Client: Which surface of the target does the binder cover?

Consultant: A largely helical face of a SprT-like domain-containing protein from a Candidatus Acetothermia bacterium, where hydrophobic side chains lie among many acidic ones. The structures and outcomes here are computed, so they are plausible predictions that no measurement has verified.

Client: The target sequence is: MPHRRKRLRWIKIGLARYELRWTIEGLRDGEEDGLFDPVGGTIKLHPELRDQPAEAFYVLVHELLHALIYTYGPRMSEAREEDLVTRWAMPLAEALVESGLVNLKEIKL

The starting 67-residue minibinder is: DPTENLSPLERFFLADTERSDANGRTRRAARFYRTLRRFQERKGNPEMVDYLSRQIERLEREIEAAQ

Computed backbone of the complex, before any changes:
């Protein structure tokens, strides 16, 4: 039997599947740690976060919230969306980790 | 102890950010210290806010000096 869990490869939100990619492609150099790209069908994480599981998980939650707003709305300005997502990302990540639903030591991103 | 009131996620997050700081990833460390500070401000943890502010100010000076 295989002993290892496969790395998360894609995430389904609504009817769409978004590939999870560790890449700098499309990230603003030196300024962005993740990106939700609905046209390309990807959620990107900066490769340097591979050794930073709490930061990586926070960034993933941040981008997933963008994906939820894109899929279910409401429509809003980029500035308002970023403010809302930034407010929610850490509390949501905390809720998942503190409940034991996510174990940062075992997470395979 | 400023870390006394951090959640488990926040403790790991701080450890990640401090590792980036120690490894010379100055801009990344500053961004994540600011992220954590925003949440500590909202939940009312002034000792951690003060610690994070000192780190941010130090890193911002390093960034300016390198330009």

What do the binder substitutions p.Asn23Arg and p.Arg25Ser do together?

Consultant: Predicted binding is improved, and this candidate becomes the running best. In the binder's first helix, Asn23 has no stable partner, whereas Arg23 forms a salt bridge with target Asp51. Loop residue 25 gives up its bridge to target Glu48. Relocating the positive charge may help, but neither substitution is tested alone.

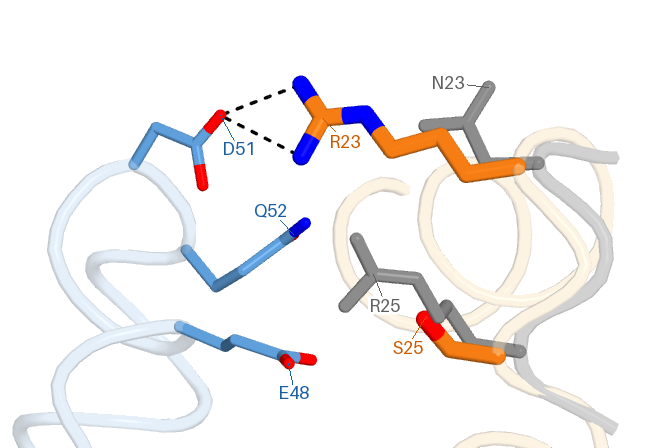
Close-up of p.Asn23Arg and p.Arg25Ser, with old side chains gray, new ones orange, and target Glu48, Asp51 and Gln52 blue. Dashes in these pictures mark polar contacts in a single prediction; only those that persist from model to model count as bonds in the text.

Client: Building on that, what about p.Asp16Asn?

Consultant: Predicted affinity falls sharply. Asp16, in the first helix, hydrogen-bonds to the backbone of target Ala54 and Glu55. With asparagine, the binder has no reliable placement. A neutral amide may hold those backbone groups less firmly than a carboxylate does.

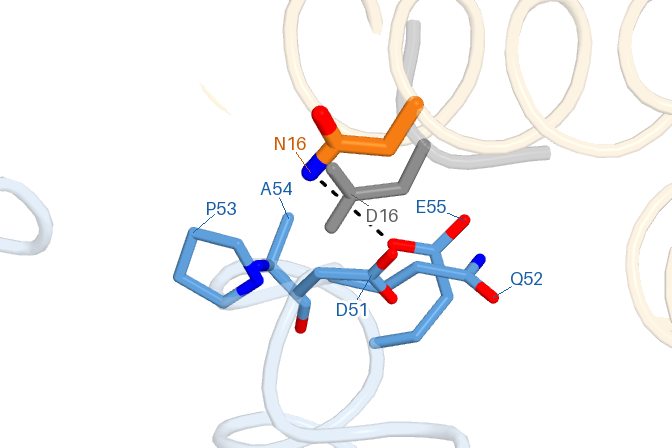
The p.Asp16Asn substitution beside target Gln52, Ala54 and Glu55.

Client: And p.Asp16Tyr?

Consultant: This is a much poorer predicted binder, and its position on the target is uncertain. A bulky ring probably cannot reproduce aspartate's close approach to the target backbone.

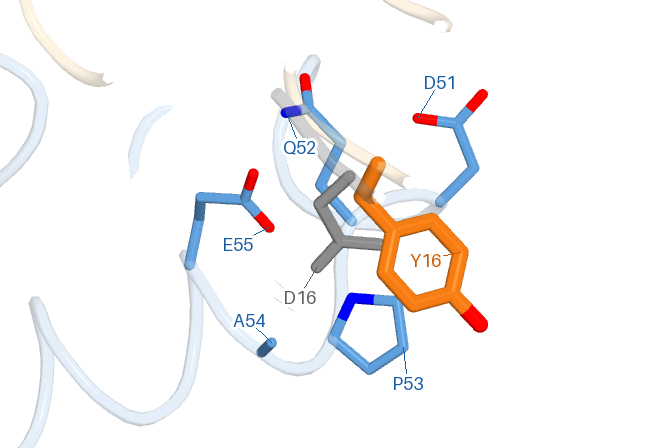
The p.Asp16Tyr substitution beside target Gln52, Ala54 and Glu55.

Client: How does p.Phe13His fare?

Consultant: Predicted binding is greatly reduced. Phe13, in the first helix, rests against target Ala54, Glu55, Tyr58 and Met90. The candidate yields no trustworthy complex, perhaps because the smaller, more polar histidine suits this mostly hydrophobic patch poorly.

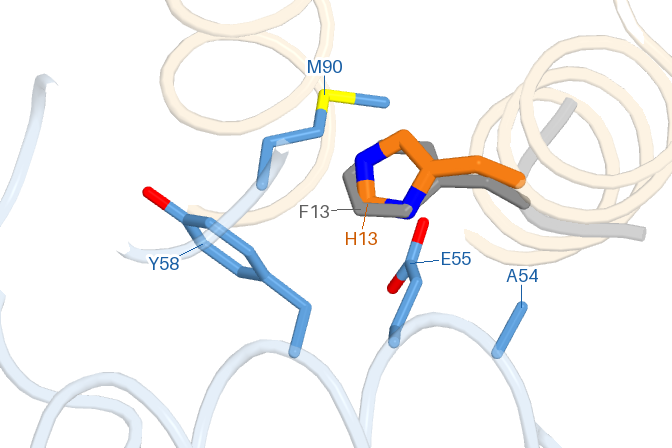
View of p.Phe13His with target Ala54, Glu55, Tyr58 and Met90.

Client: What about p.Asp16Pro with p.Ser20Thr?

Consultant: Predicted affinity falls steeply, and no dependable binding mode emerges. Binder Ser20 only grazes target Gln52 and Glu55. Proline cannot make Asp16's side-chain hydrogen bonds and tends to distort helices, so it is the likelier cause, though unproven.

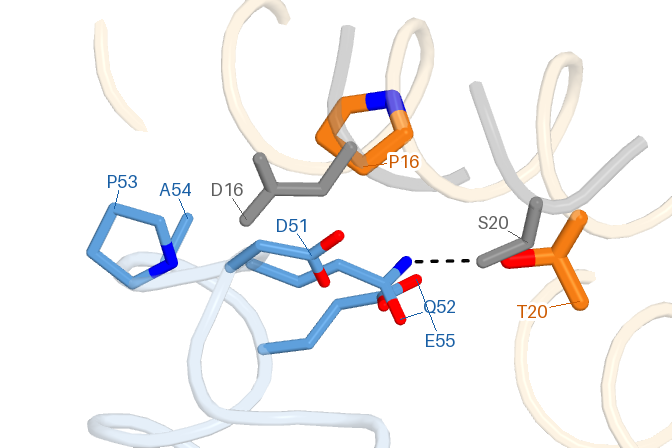
View of p.Asp16Pro and p.Ser20Thr with target Asp51 through Glu55.

Client: And p.Pro8His, p.Asp16Thr and p.Phe32His together?

Consultant: The candidate is a far poorer predicted binder. In the running best, Pro8 leans on target Glu98, Asp16 holds the target backbone, and Phe32, in the second helix, meets target Asp33, Leu49, Glu55 and Val59. Changing all three leaves the docking uncertain, and the blame cannot be apportioned.

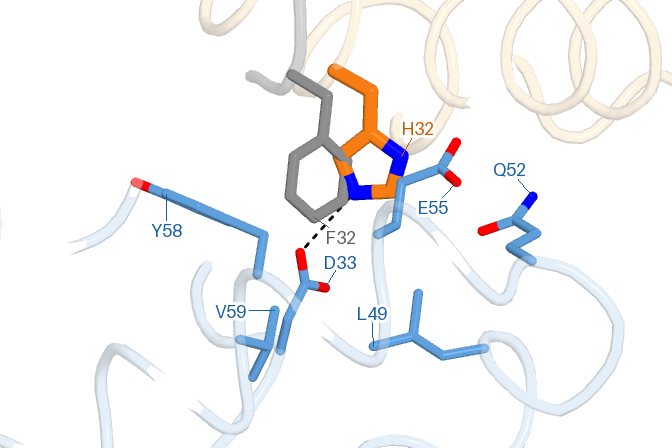
Close-up of p.Phe32His with target Asp33, Leu49, Glu55 and Val59.

Client: What does p.Thr17Ala do?

Consultant: Predicted binding is reduced. Thr17, in the first helix, hydrogen-bonds to target Glu55 through both backbone and side chain. Alanine lacks the hydroxyl, which may explain the loss, although this complex is too uncertain to show its contacts.

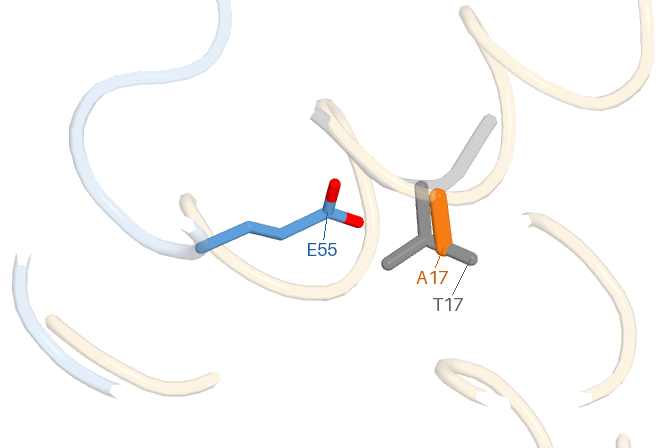
The p.Thr17Ala substitution beside target Glu55.

Client: And p.Leu9Phe?

Consultant: Predicted affinity rises markedly, making this the running best. Leu9, early in the first helix, touches target Ala93, Glu94 and Val97. Phe9 keeps these and reaches target Ala54, Met90, Glu98 and Leu104, while its backbone hydrogen-bonds to Glu98. The larger ring appears to fill a mostly hydrophobic hollow more completely.

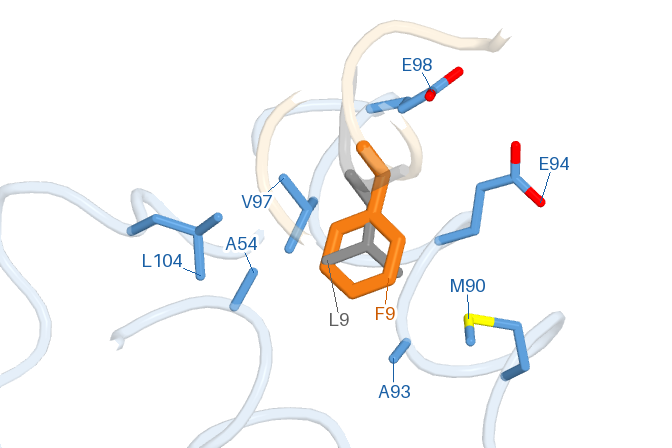
View of p.Leu9Phe among target Ala54, Met90, Val97 and Leu104.

Client: With Phe9 in place, what does p.Asp16Asn do?

Consultant: Predicted binding is essentially unchanged, so the running best keeps Asp16. Asn16 makes the same hydrogen bonds to the backbone of target Ala54 and Glu55. Only Phe9 separates this from the earlier asparagine candidate, suggesting that better packing makes the charge dispensable.

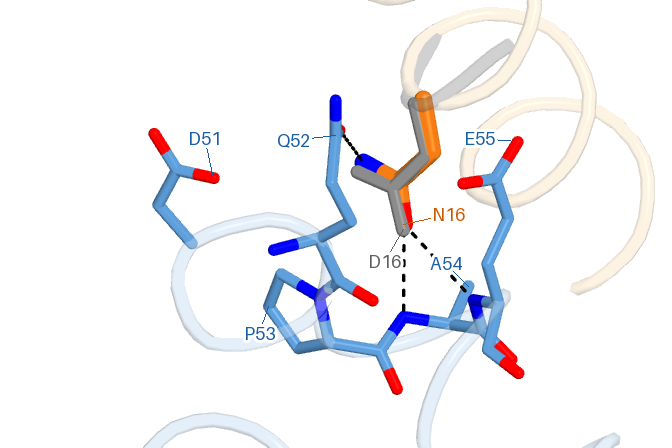
Close-up of p.Asp16Asn with target Asp51 through Glu55.

Client: What about the reversion p.Ser25Arg?

Consultant: Predicted affinity holds about level, and Ser25 stays. By now the serine hydrogen-bonds to target Glu48, while arginine forms salt bridges with target Glu48 and Asp51. The contacts do not explain why these bring no gain.

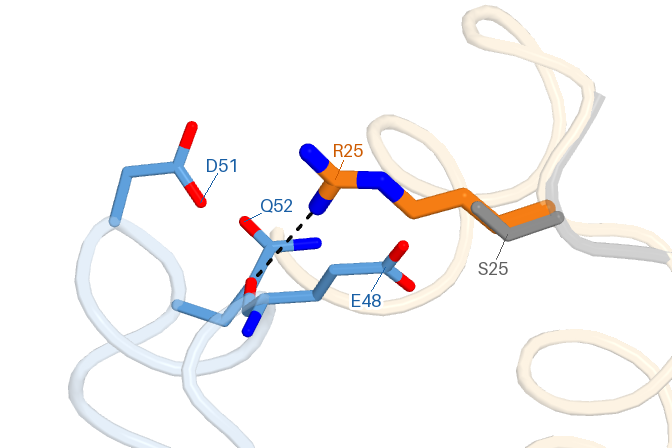
The p.Ser25Arg substitution beside target Glu48, Asp51 and Gln52.

Client: How do p.Phe9Asp and p.Phe13Tyr fare together?

Consultant: Predicted binding is severely reduced, with no credible arrangement of the chains. Both phenylalanines normally contact target Ala54 and Met90. Aspartate would bring negative charge near target Glu94 and Glu98, and tyrosine might bury a hydroxyl. Either could contribute.

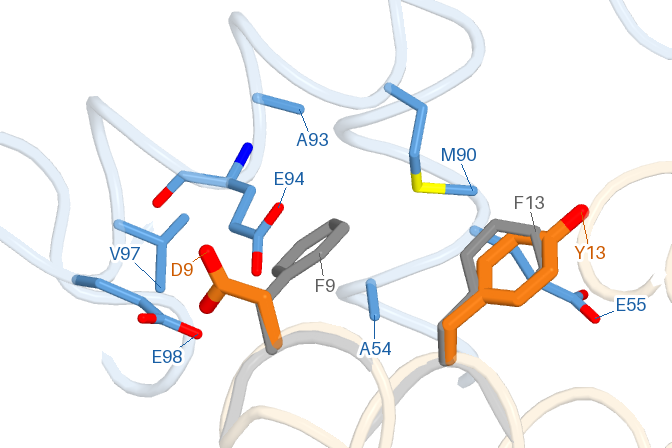
The p.Phe9Asp and p.Phe13Tyr variant laid onto the earlier design's pose, with target Ala54, Met90 and Glu94.

Client: And p.Glu10Asp?

Consultant: It is a better predicted binder and becomes the running best. Either acid at this first-helix position lies near the like charge of target Glu94, but binder Lys43 now gains a salt bridge to that glutamate. The shorter side chain may leave room for the pairing.

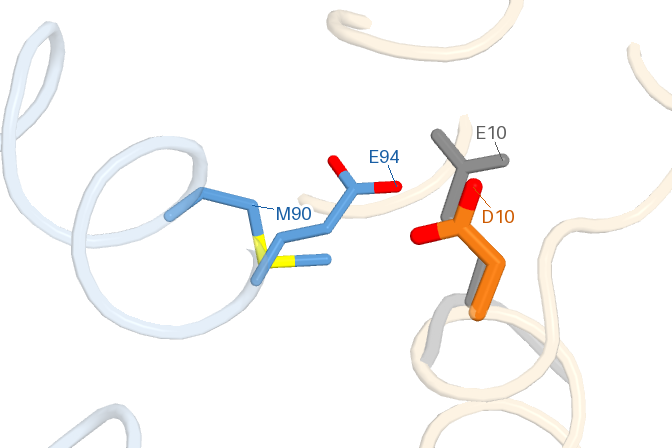
View of p.Glu10Asp with target Met90 and Glu94.

Client: What happens with p.Phe9Val plus p.Asp16Leu?

Consultant: Predicted affinity falls a long way, and the binder cannot be placed reliably. Valine probably underfills the hollow that Phe9 occupies, and leucine's side chain cannot hydrogen-bond to the target backbone. Their separate effects are unknown.

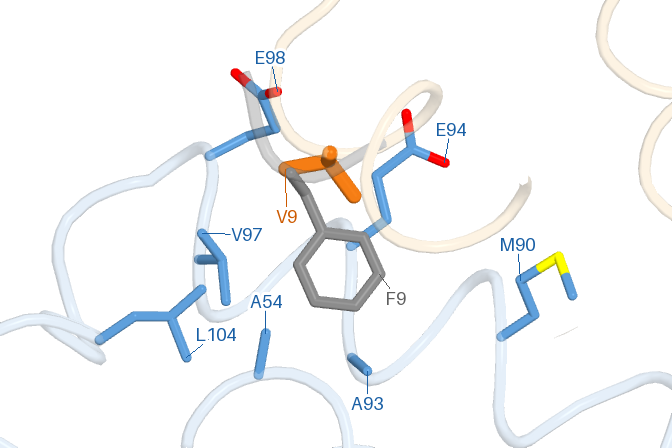
Close-up of p.Phe9Val among target Ala54, Met90, Val97 and Leu104.

Client: What about p.Asp16Asn, p.Thr35Ile and p.Phe39Asn?

Consultant: Predicted binding is improved, and all three enter the running best. Asn16 retains the hydrogen bonds to target Ala54 and Glu55. In the second helix, Ile35 lies against target Tyr58 as threonine does, possibly offering a better hydrophobic match. Asn39 keeps target Met90 but loses phenylalanine's contacts with Arg87 and Pro91. The neutral result for Asn16 earlier points toward the second-helix pair, without isolating either.

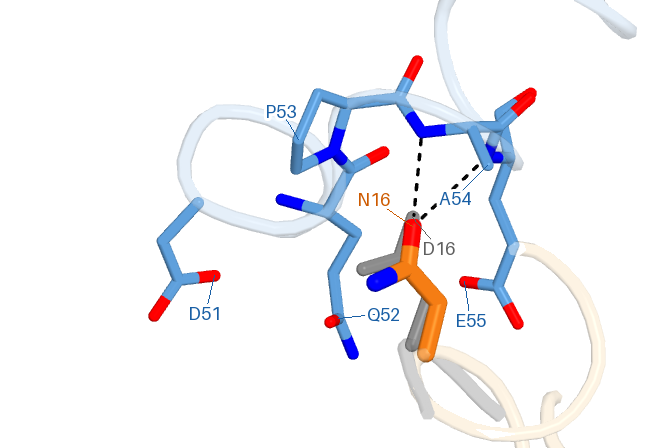
View of p.Asp16Asn with target Gln52, Ala54 and Glu55.

Client: And p.Phe9His with p.Arg19Trp?

Consultant: That gives a much poorer predicted binder. His9 stays in the hollow but loses target Ala54, Ala93 and Leu104. Further along the first helix, Arg19 hydrogen-bonds to the backbone of target Asp51, a residue that Trp19 merely brushes. Both losses plausibly matter.

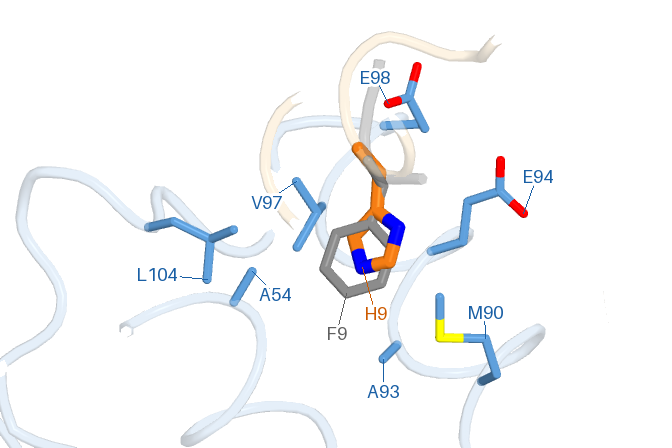
The p.Phe9His substitution among target Ala54, Met90, Ala93 and Leu104.

Client: What does p.Phe12Leu do?

Consultant: Predicted binding is about the same, and Phe12 is retained. Its ring, on the first helix, touches target Pro53, Ala54 and Leu104, whereas leucine reaches only Ala54. The extra packing seems to add little.

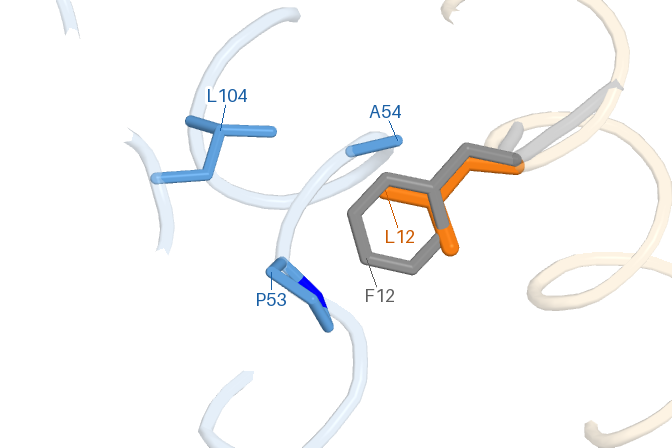
Close-up of p.Phe12Leu with target Pro53, Ala54 and Leu104.

Client: How about p.Thr17Ala, p.Arg31Lys and p.Leu36Val?

Consultant: Predicted affinity falls heavily. Ala17 keeps only its backbone hydrogen bond to target Glu55, and neighbouring binder Asn16 loses its bonds to the backbone of target Ala54 and Glu55. In the second helix, Lys31 preserves the salt bridge to target Asp33 but not arginine's contacts with Gly30 and Glu31, while Val36 loses a faint touch on target Met90. Given its earlier result alone, Ala17 probably contributes.

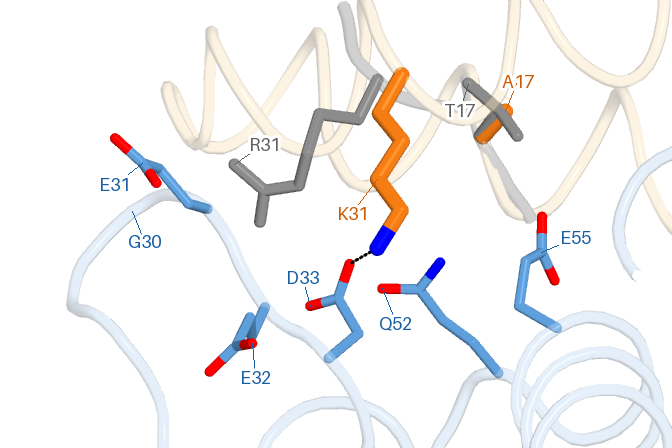
View of p.Arg31Lys and p.Thr17Ala with target Gly30, Glu31, Asp33 and Glu55.

Client: And p.Phe12Ala?

Consultant: Predicted binding is effectively unchanged, so the running best stands. Alanine loses target Pro53 and Leu104 and scarcely reaches Ala54. Together with the leucine result, this suggests that the ring contacts the target without carrying the interface.

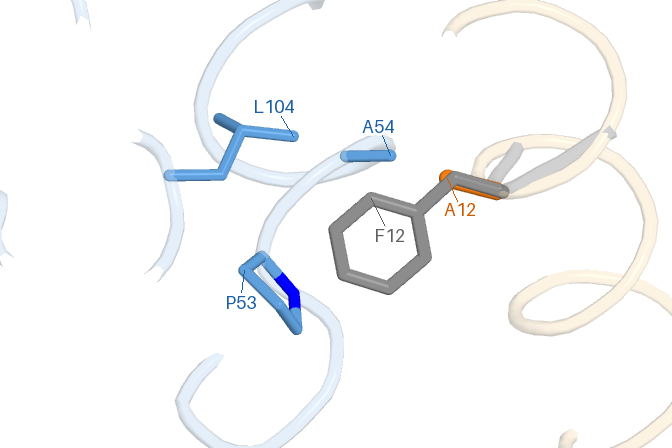
The p.Phe12Ala substitution beside target Pro53, Ala54 and Leu104.

Client: Which design is best overall?

Consultant: The one carrying p.Leu9Phe, p.Glu10Asp, p.Asp16Asn, p.Asn23Arg, p.Arg25Ser, p.Thr35Ile and p.Phe39Asn. It is a far better predicted binder than the start, with a confidently modelled interface.

Its sequence is: DPTENLSPFDRFFLANTERSDARGSTRRAARFYRILRRNQERKGNPEMVDYLSRQIERLEREIEAAQ

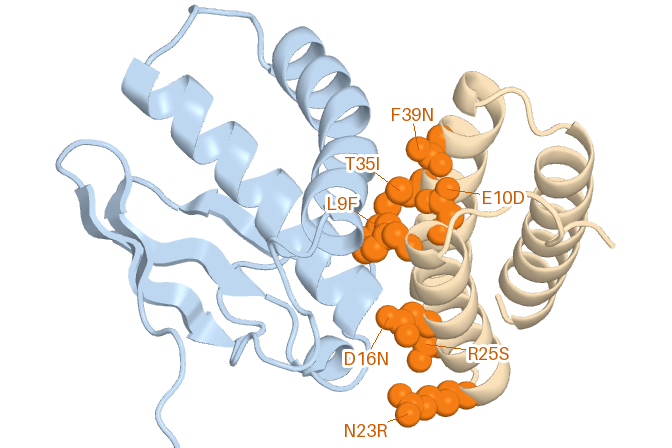
The whole final complex, with the target pale blue, the binder pale orange, and side chains that differ from the start as orange spheres.

Client: So what does this target want from a binder?

Consultant: The predictions favor phenylalanine at binder positions 9 and 13, covering the hydrophobic surface around target Ala54 and Met90. Beside them, position 16 needs a compact hydrogen-bonding side chain for the target backbone: aspartate, or asparagine once Phe9 is present. Threonine at 17 supplies a hydroxyl for target Glu55, and aspartate is preferred to glutamate at 10.

On the second helix, the favored design sets Phe32 and Ile35 against target Tyr58 and Asn39 against Met90. Basic residues meet the surrounding acids, with binder Arg23 at target Asp51, Arg28 and Arg31 at target Asp33, and Lys43 at target Glu94. None of these binder positions is tested singly, and another arginine at 25 brings no predicted gain.

Binder position 12 tolerates smaller side chains. The predictions argue against histidine at 13, tyrosine at 16 and alanine at 17. Less directly, from combined substitutions, they also discourage smaller or polar residues at 9 and proline, threonine or leucine at 16.